Mutating an antibody Fv against a bacterial glycogen-binding domain protein

The target is a bacterial AMP-activated protein kinase glycogen-binding domain-containing protein, and the sequence used here may be a single domain of it.

Target sequence: MATHNAGKKKVVFSCKANPGDEVFIAGSFNDWEPAAIPLVDEKGDGNFQKTLFLPKGRHEYKFVINGVWSLDTSCPEWTSNGMGSLNSVIDVQ

The site draws on strand residues Phe24, Lys62, Val68 and Trp69, and on loop residues Glu22, Asp31 through Ala36, Asn66, Gly67, Met83 and Ser85. The binder is an antibody Fv of 225 residues, comprising heavy-chain (HC) and light-chain (LC) variable domains.

Starting design: VH: EVKLQESGGGLVQPGGSLKLSCATSGFTFDEHAMYWVRQTPEKRLEWVAYISNDGDYTYYPDTVKGRFTISRDNAKNTLYLQMSRLKSEDTAMYYCARTLQYSFLDYWGQGTTVTVSS VL: DIVLTQSPSSLSASLGDTITITCHASQNVEQLVSWYQQKPGNIPKLLIYKTSTLQTGVPSRFSGSGSGTGFTLTISSLQPEDIATYYCQQGRYLSITFGGGTKLEIK

Binder residues carry the prefix HC or LC and are numbered sequentially along each chain, not by an antibody numbering scheme. Residues without a prefix belong to the target. Every structure and every effect on binding described here comes from computation, not from experiment. Each round mutates the current lead, the best design so far, and is compared with it. The first lead is the starting design, which the model cannot place on the target with confidence.

1. HC Ser103→Phe, in CDR-H3, is predicted to be deleterious. The mutation replaces a small hydroxyl side chain with a bulky aromatic ring. Neither version has a reliable binding orientation, so no particular contact can be blamed, and the starting design remains the lead.

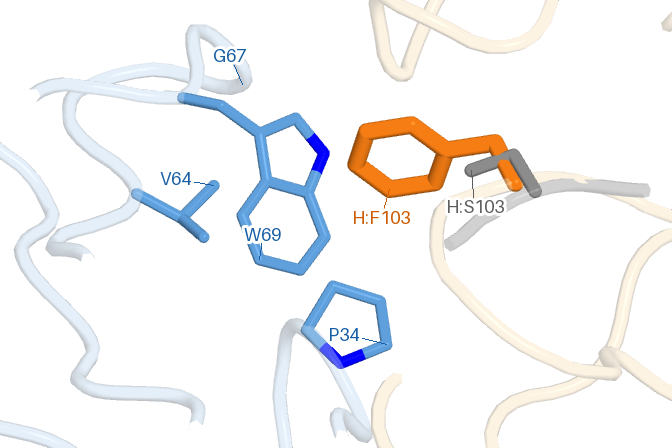
HC Ser103→Phe near Pro34, Val64, Gly67 and Trp69, with the old side chain in gray, the new one in orange and target residues in blue. In every panel, a dashed line is a polar contact in that particular model; the text follows the consensus of the predictions, so the two can differ.

2. HC Ala33→Lys in CDR-H1, together with LC Lys50→Trp in CDR-L2, comes out behind in the prediction. One mutation adds a long, positively charged side chain, while the other exchanges such a side chain for a large ring. The placement of the Fv stays uncertain and the two effects cannot be separated. Neither mutation is kept.

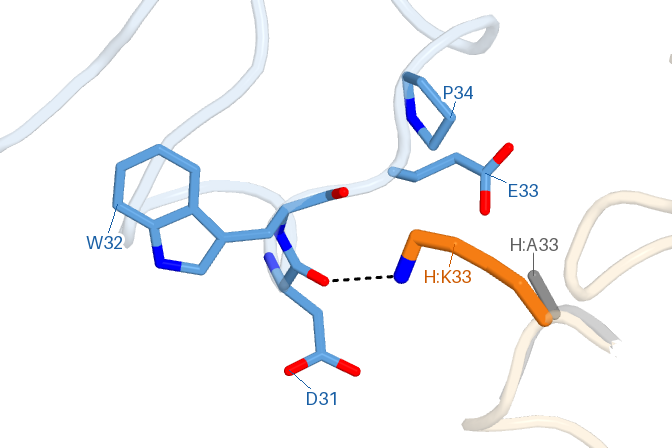
HC Ala33→Lys with Asp31, Trp32, Glu33 and Pro34, the old binder superimposed on the new pose.

3. LC Leu94→Phe, in CDR-L3, is expected to reduce affinity. The position stays hydrophobic but receives a larger, flatter side chain. With no dependable model of either complex, the cause is unclear, and LC Leu94 is retained.

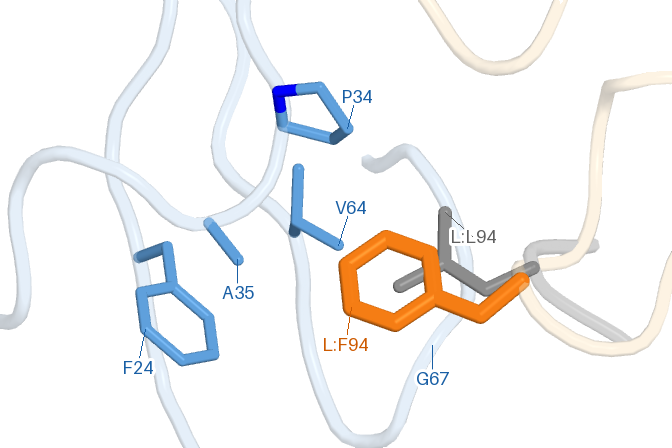
LC Leu94→Phe with Phe24, Pro34, Ala35, Val64 and Gly67.

4. With LC Gln31→Gly, in CDR-L1, predicted affinity increases greatly. The Fv now settles into a defined orientation, although the glycine itself only grazes Met83. Direct contact therefore does not explain the gain. Removing the side chain may ease the approach to the target, or glycine's flexible backbone may let the loop adopt a more suitable shape. This variant becomes the current lead.

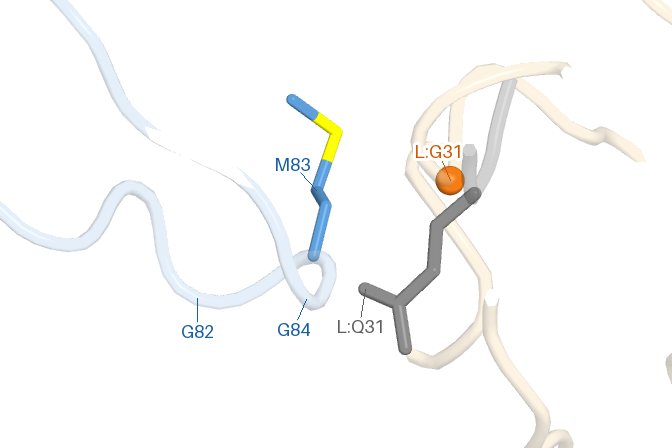
LC Gln31→Gly beside Gly82, Met83 and Gly84.

5. HC Tyr102→Ile, in CDR-H3, is predicted to be strongly deleterious. In the lead, the tyrosine packs against Trp32 and Trp69, and its backbone forms a hydrogen bond with that of Trp32. With isoleucine, the complex can no longer be modelled confidently. A branched aliphatic side chain is hydrophobic, but it probably cannot replace the broad face that a ring offers to the tryptophans. The tyrosine stays.

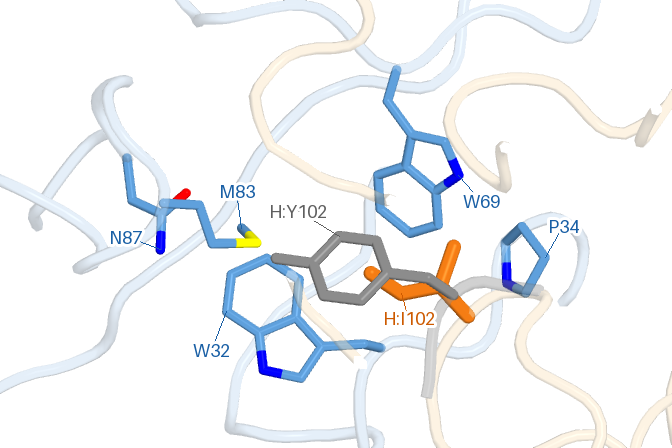
HC Tyr102→Ile with Trp32, Pro34, Trp69, Met83 and Asn87, the variant superimposed on the earlier design's pose.

6. LC Glu30→His, in CDR-L1, comes out far behind in the prediction. The glutamate forms a salt bridge with Lys62, lies against Ser85 and hydrogen-bonds to that serine through its backbone. The histidine variant has no well-defined position on the target. Histidine lacks the negative charge that complements lysine, which suggests that the ion pair helps hold the light chain in place. The mutation is discarded.

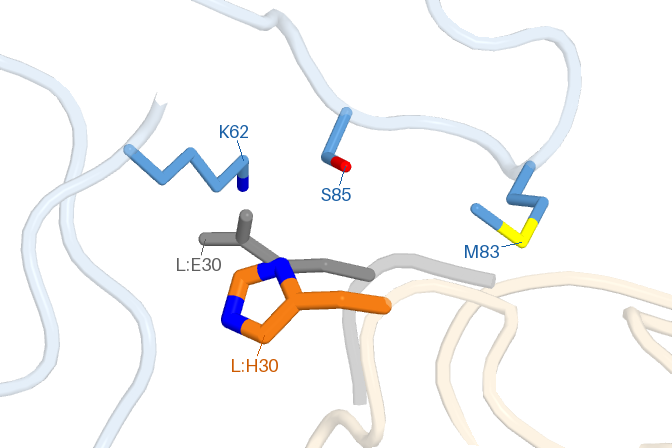
LC Glu30→His with Lys62, Met83 and Ser85.

7. LC Tyr93→Ser, in CDR-L3, is expected to enhance affinity. The tyrosine rests on Val68, whereas the serine forms a hydrogen bond to the backbone of Gly67. Neighbouring LC Arg92 also loses its packing on Val68. Because glycine has no side chain, its backbone is easy to approach, and a short hydroxyl side chain may suit this spot better than a large ring. The serine joins the current lead.

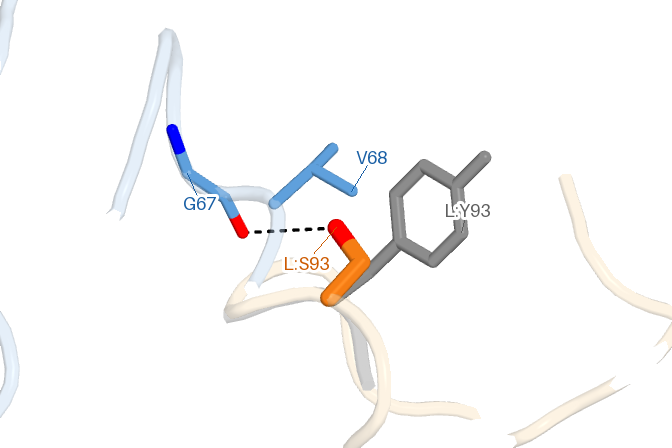
LC Tyr93→Ser next to Gly67 and Val68.

8. Predicted affinity decreases sharply with HC Tyr102→Ala. Alanine removes the ring that packs on Trp32 and Trp69, and the model again loses a reliable orientation. Although alanine could in principle make the same backbone hydrogen bond to Trp32, that possibility is apparently not enough. Taken with round 5, the result points to the tyrosine side chain as an anchor, and the lead is unchanged.

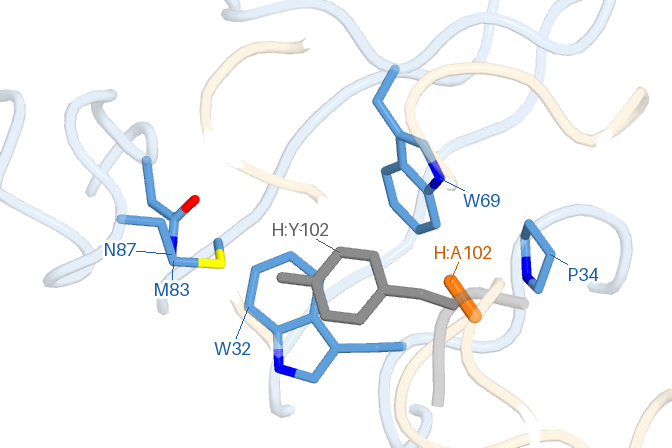
HC Tyr102→Ala with Trp32, Pro34, Trp69, Met83 and Asn87.

9. HC Ser52→Asn, in CDR-H2, is superior by the score. The serine simply packs on Ala35, while the longer asparagine both packs there and hydrogen-bonds to the Ala35 backbone. The surroundings also adjust. HC Asn53 now lies against Glu33 and bonds to it through its own backbone, and HC Tyr57 replaces HC Tyr59 as the hydrogen-bond partner of Glu22. Across the interface, LC Ser93 loses its bond to Gly67. The gain may reflect better seating of CDR-H2 as a whole, and the asparagine is carried forward.

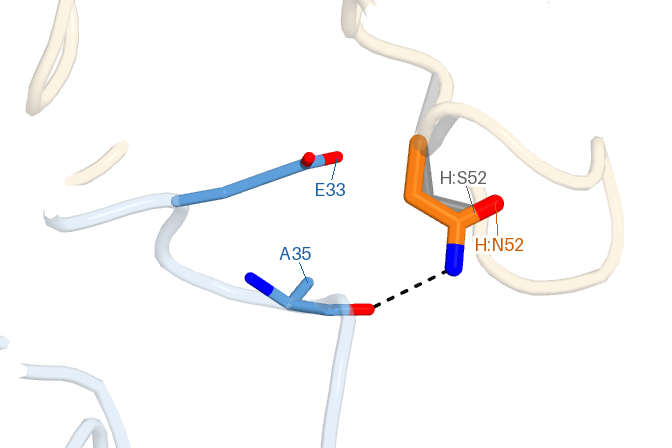
HC Ser52→Asn near Glu33 and Ala35.

10. The pair HC Ala33→His and LC Ser93→Trp is expected to reduce affinity greatly. HC Ala33 touches only Glu33, whereas the histidine extends along Glu33, Pro34, Ala35 and Ala36. The tryptophan packs on Val68, as the serine does in the current lead, and LC Arg92 regains contact with that valine. However, HC Asn53 loses both its packing and its hydrogen bond with Glu33. The added bulk may displace CDR-H2, though neither mutation can be singled out. Touching more of the target does not guarantee a better design, and both are dropped.

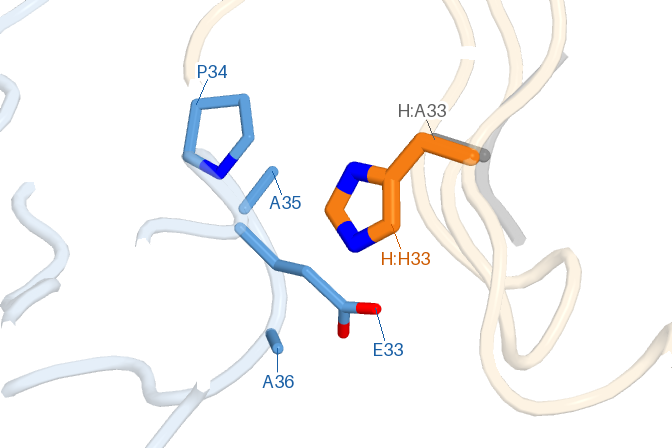
HC Ala33→His along Glu33, Pro34, Ala35 and Ala36.

11. HC Asn53→His in CDR-H2, combined with LC Arg92→Phe in CDR-L3, is predicted to be beneficial. The histidine preserves the packing and backbone hydrogen bond to Glu33 and adds a bond from its side chain. The phenylalanine keeps the backbone-to-backbone bond with Trp69, but trades arginine's side-chain hydrogen bond to the Trp69 backbone for packing on Val68 and Trp69. LC Ser93 moves off Val68 and recovers its bond to Gly67, while HC Asn52 stops packing on Ala35. A hydrogen-bond donor beside a carboxylate and a ring on a hydrophobic patch are both plausible gains, but their shares are unknown. Both enter the current lead.

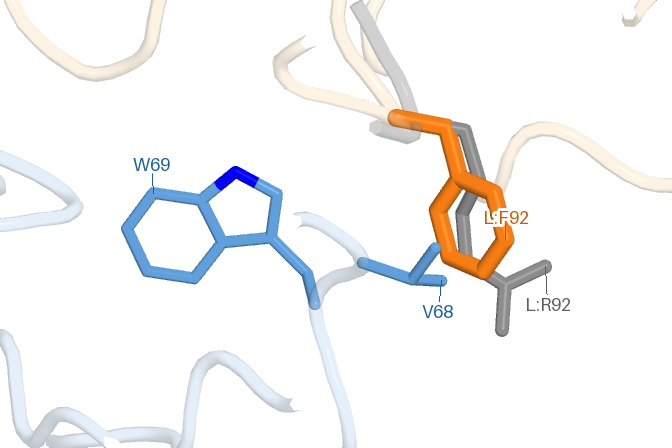
LC Arg92→Phe with Val68 and Trp69.

12. HC Ser103→Phe with LC Val29→Ile, in CDR-L1, is inferior by the score. HC Ser103 hardly reaches Pro34, whereas the phenylalanine packs on Pro34 and Trp69. At the same time, LC Leu94 loses its hold on Pro34 and LC Ser93 its bond to Gly67. Neither residue at LC 29 contacts the target consistently. The ring may compete with CDR-L3 for space, a reading consistent with round 1, although an indirect effect of the isoleucine cannot be excluded. Neither is retained.

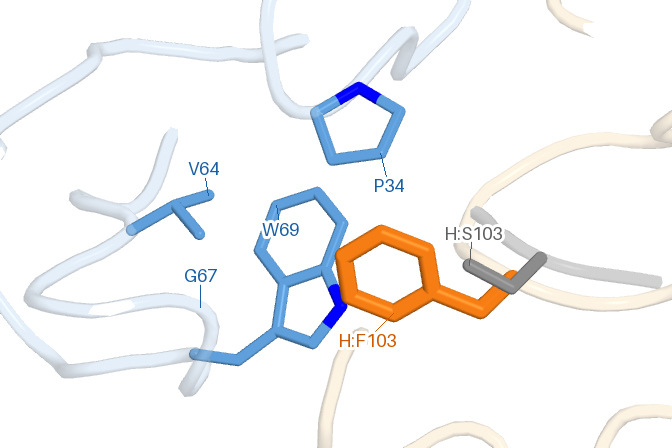
HC Ser103→Phe with Pro34, Val64, Gly67 and Trp69.

13. HC Asn52→Thr is predicted to be roughly neutral. Threonine gives up the hydrogen bond to the Ala35 backbone and packs against Ala35 instead. Its methyl group, which the original serine lacks, may compensate for the missing bond. The position thus seems to allow more than one way of meeting Ala35, and the lead keeps its asparagine.

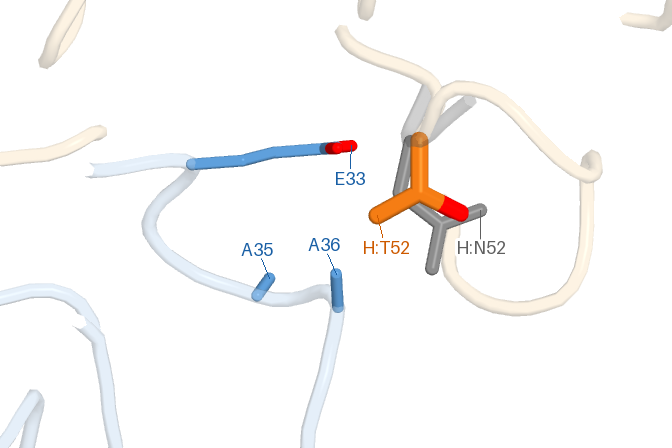
HC Asn52→Thr near Glu33, Ala35 and Ala36.

14. Predicted affinity decreases with LC Leu94→Ala. The backbone-to-backbone hydrogen bond with Gly67 survives, but leucine's packing on Pro34 and Gly67 disappears, as does the bond from LC Ser93 to Gly67. In the heavy chain, HC Asn52 gains packing on Ala35, HC Tyr57 reaches Pro38, and HC Tyr59 takes over the bond to Glu22 from HC Tyr57. These shifts apparently fail to offset the lost hydrophobic contact. Since phenylalanine also falls behind in round 3, albeit without a reliable structure, leucine may be about the size this space accommodates. It remains in the lead.

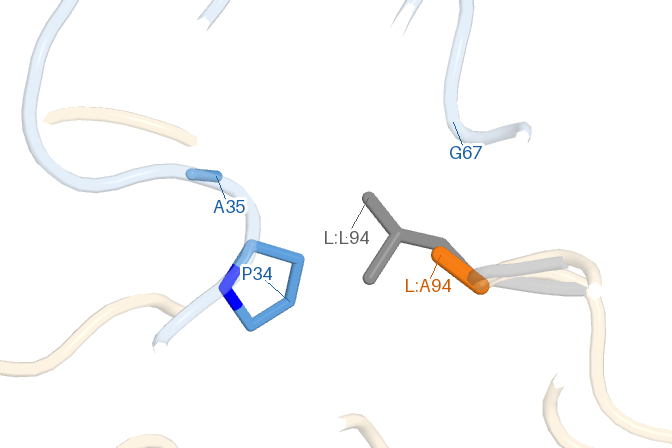
LC Leu94→Ala with Pro34, Ala35 and Gly67.

15. HC Tyr50→Asn in CDR-H2, paired with LC Ser93→Asn, comes out behind in the prediction. HC Tyr50 packs on Ala35, while its shorter replacement makes no lasting contact. LC Asn93 lies on Val68 instead of bonding to Gly67. HC Tyr57 also leaves Ala35 and cedes its Glu22 bond to HC Tyr59, although HC Asn52 gains packing on Ala35 and HC His53 on Ala36. Loss of the aromatic cover over Ala35 is a plausible cause, but the light-chain mutation may contribute too. The lead stands.

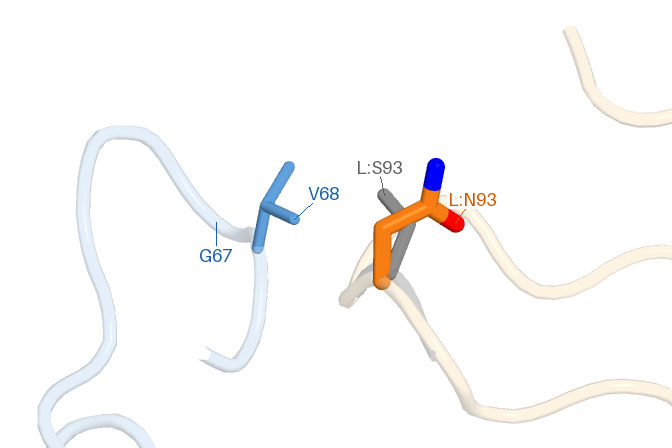
LC Ser93→Asn next to Gly67 and Val68.

16. HC Tyr102→Ile, now made in the current lead, is far inferior by the score. This time the complex holds a defined orientation, so the change can be inspected. Isoleucine keeps the backbone hydrogen bond with Trp32 and still packs on Trp69, but it no longer packs on Trp32. This supports the inference that the position needs a side chain broad enough to engage both tryptophans. The tyrosine is kept.

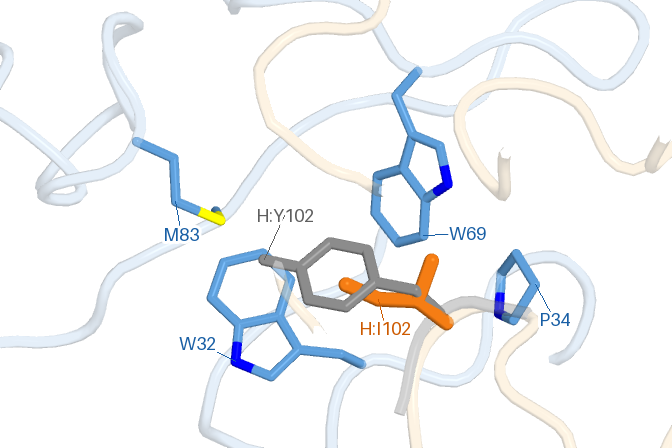
HC Tyr102→Ile with Trp32, Pro34, Trp69 and Met83.

17. LC Gly31→Gln with LC Ser93→Thr is expected to reduce affinity. The restored glutamine packs on Met83 and hydrogen-bonds to its backbone, where glycine makes only glancing contact. The threonine loses serine's bond to Gly67 and merely brushes Gly67 and Val68. Glutamine can evidently be accommodated in this model, so round 4 need not reflect a simple clash. The decline could arise from lost loop flexibility, from the lost serine bond or from both, and neither mutation is adopted.

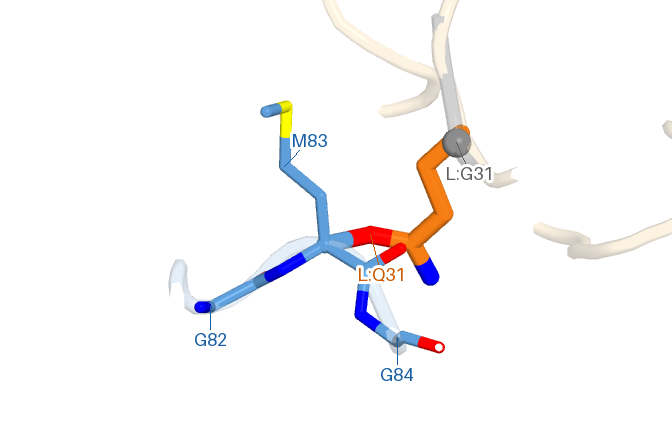
LC Gly31→Gln beside Gly82, Met83 and Gly84.

The best design overall is the lead from round 11, carrying HC Ser52→Asn, HC Asn53→His, LC Gln31→Gly, LC Arg92→Phe and LC Tyr93→Ser. It comes out far ahead of the starting design in the prediction, and its interface is modelled with confidence.

Final design: VH: EVKLQESGGGLVQPGGSLKLSCATSGFTFDEHAMYWVRQTPEKRLEWVAYINHDGDYTYYPDTVKGRFTISRDNAKNTLYLQMSRLKSEDTAMYYCARTLQYSFLDYWGQGTTVTVSS VL: DIVLTQSPSSLSASLGDTITITCHASQNVEGLVSWYQQKPGNIPKLLIYKTSTLQTGVPSRFSGSGSGTGFTLTISSLQPEDIATYYCQQGFSLSITFGGGTKLEIK

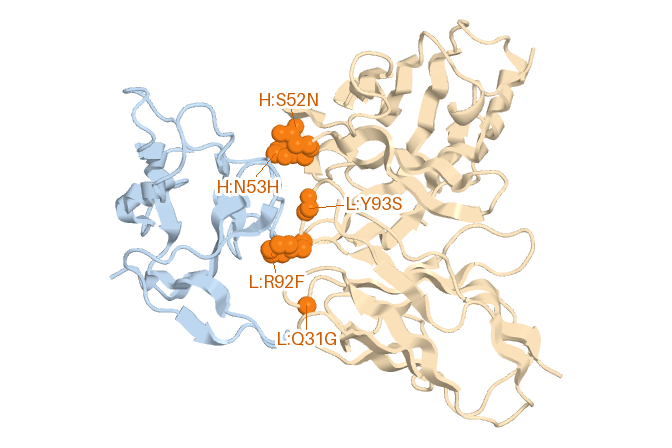
The whole final complex, with the target in pale blue, the binder in pale orange and side chains that differ from the start as orange spheres.

Against this target, the predictions favor a binder built around Trp32 and Trp69. Tyrosine at HC 102 engages both, supported by HC Gln101 on Trp32 and by LC Leu32 and LC Phe92 on Trp69. An acidic residue at LC 30 pairs with Lys62 and also meets Ser85. Near Met83, which LC Leu32 and LC Lys50 cover, glycine is preferred at LC 31. CDR-L3 follows the backbone of Gly67 and Trp69, and does best with an aromatic ring at LC 92, a small serine at LC 93 and leucine against Pro34 at LC 94. In CDR-H2, asparagine or threonine at HC 52 meets Ala35, histidine at HC 53 bonds to Glu33, and the tyrosines at HC 50 and HC 57 cover Ala35, the latter also reaching Glu22 and Phe24. The support for LC Phe92 and HC His53 comes only from their joint introduction.

The predictions disfavor small or aliphatic replacements for HC Tyr102, loss of the charge at LC 30, and either alanine or phenylalanine at LC 94. They also disfavor extra bulk at HC 103 and, on the weaker evidence of paired mutations, at HC 33 and LC 93. New contacts at these positions appear to be worth little when they unseat the neighbouring ones.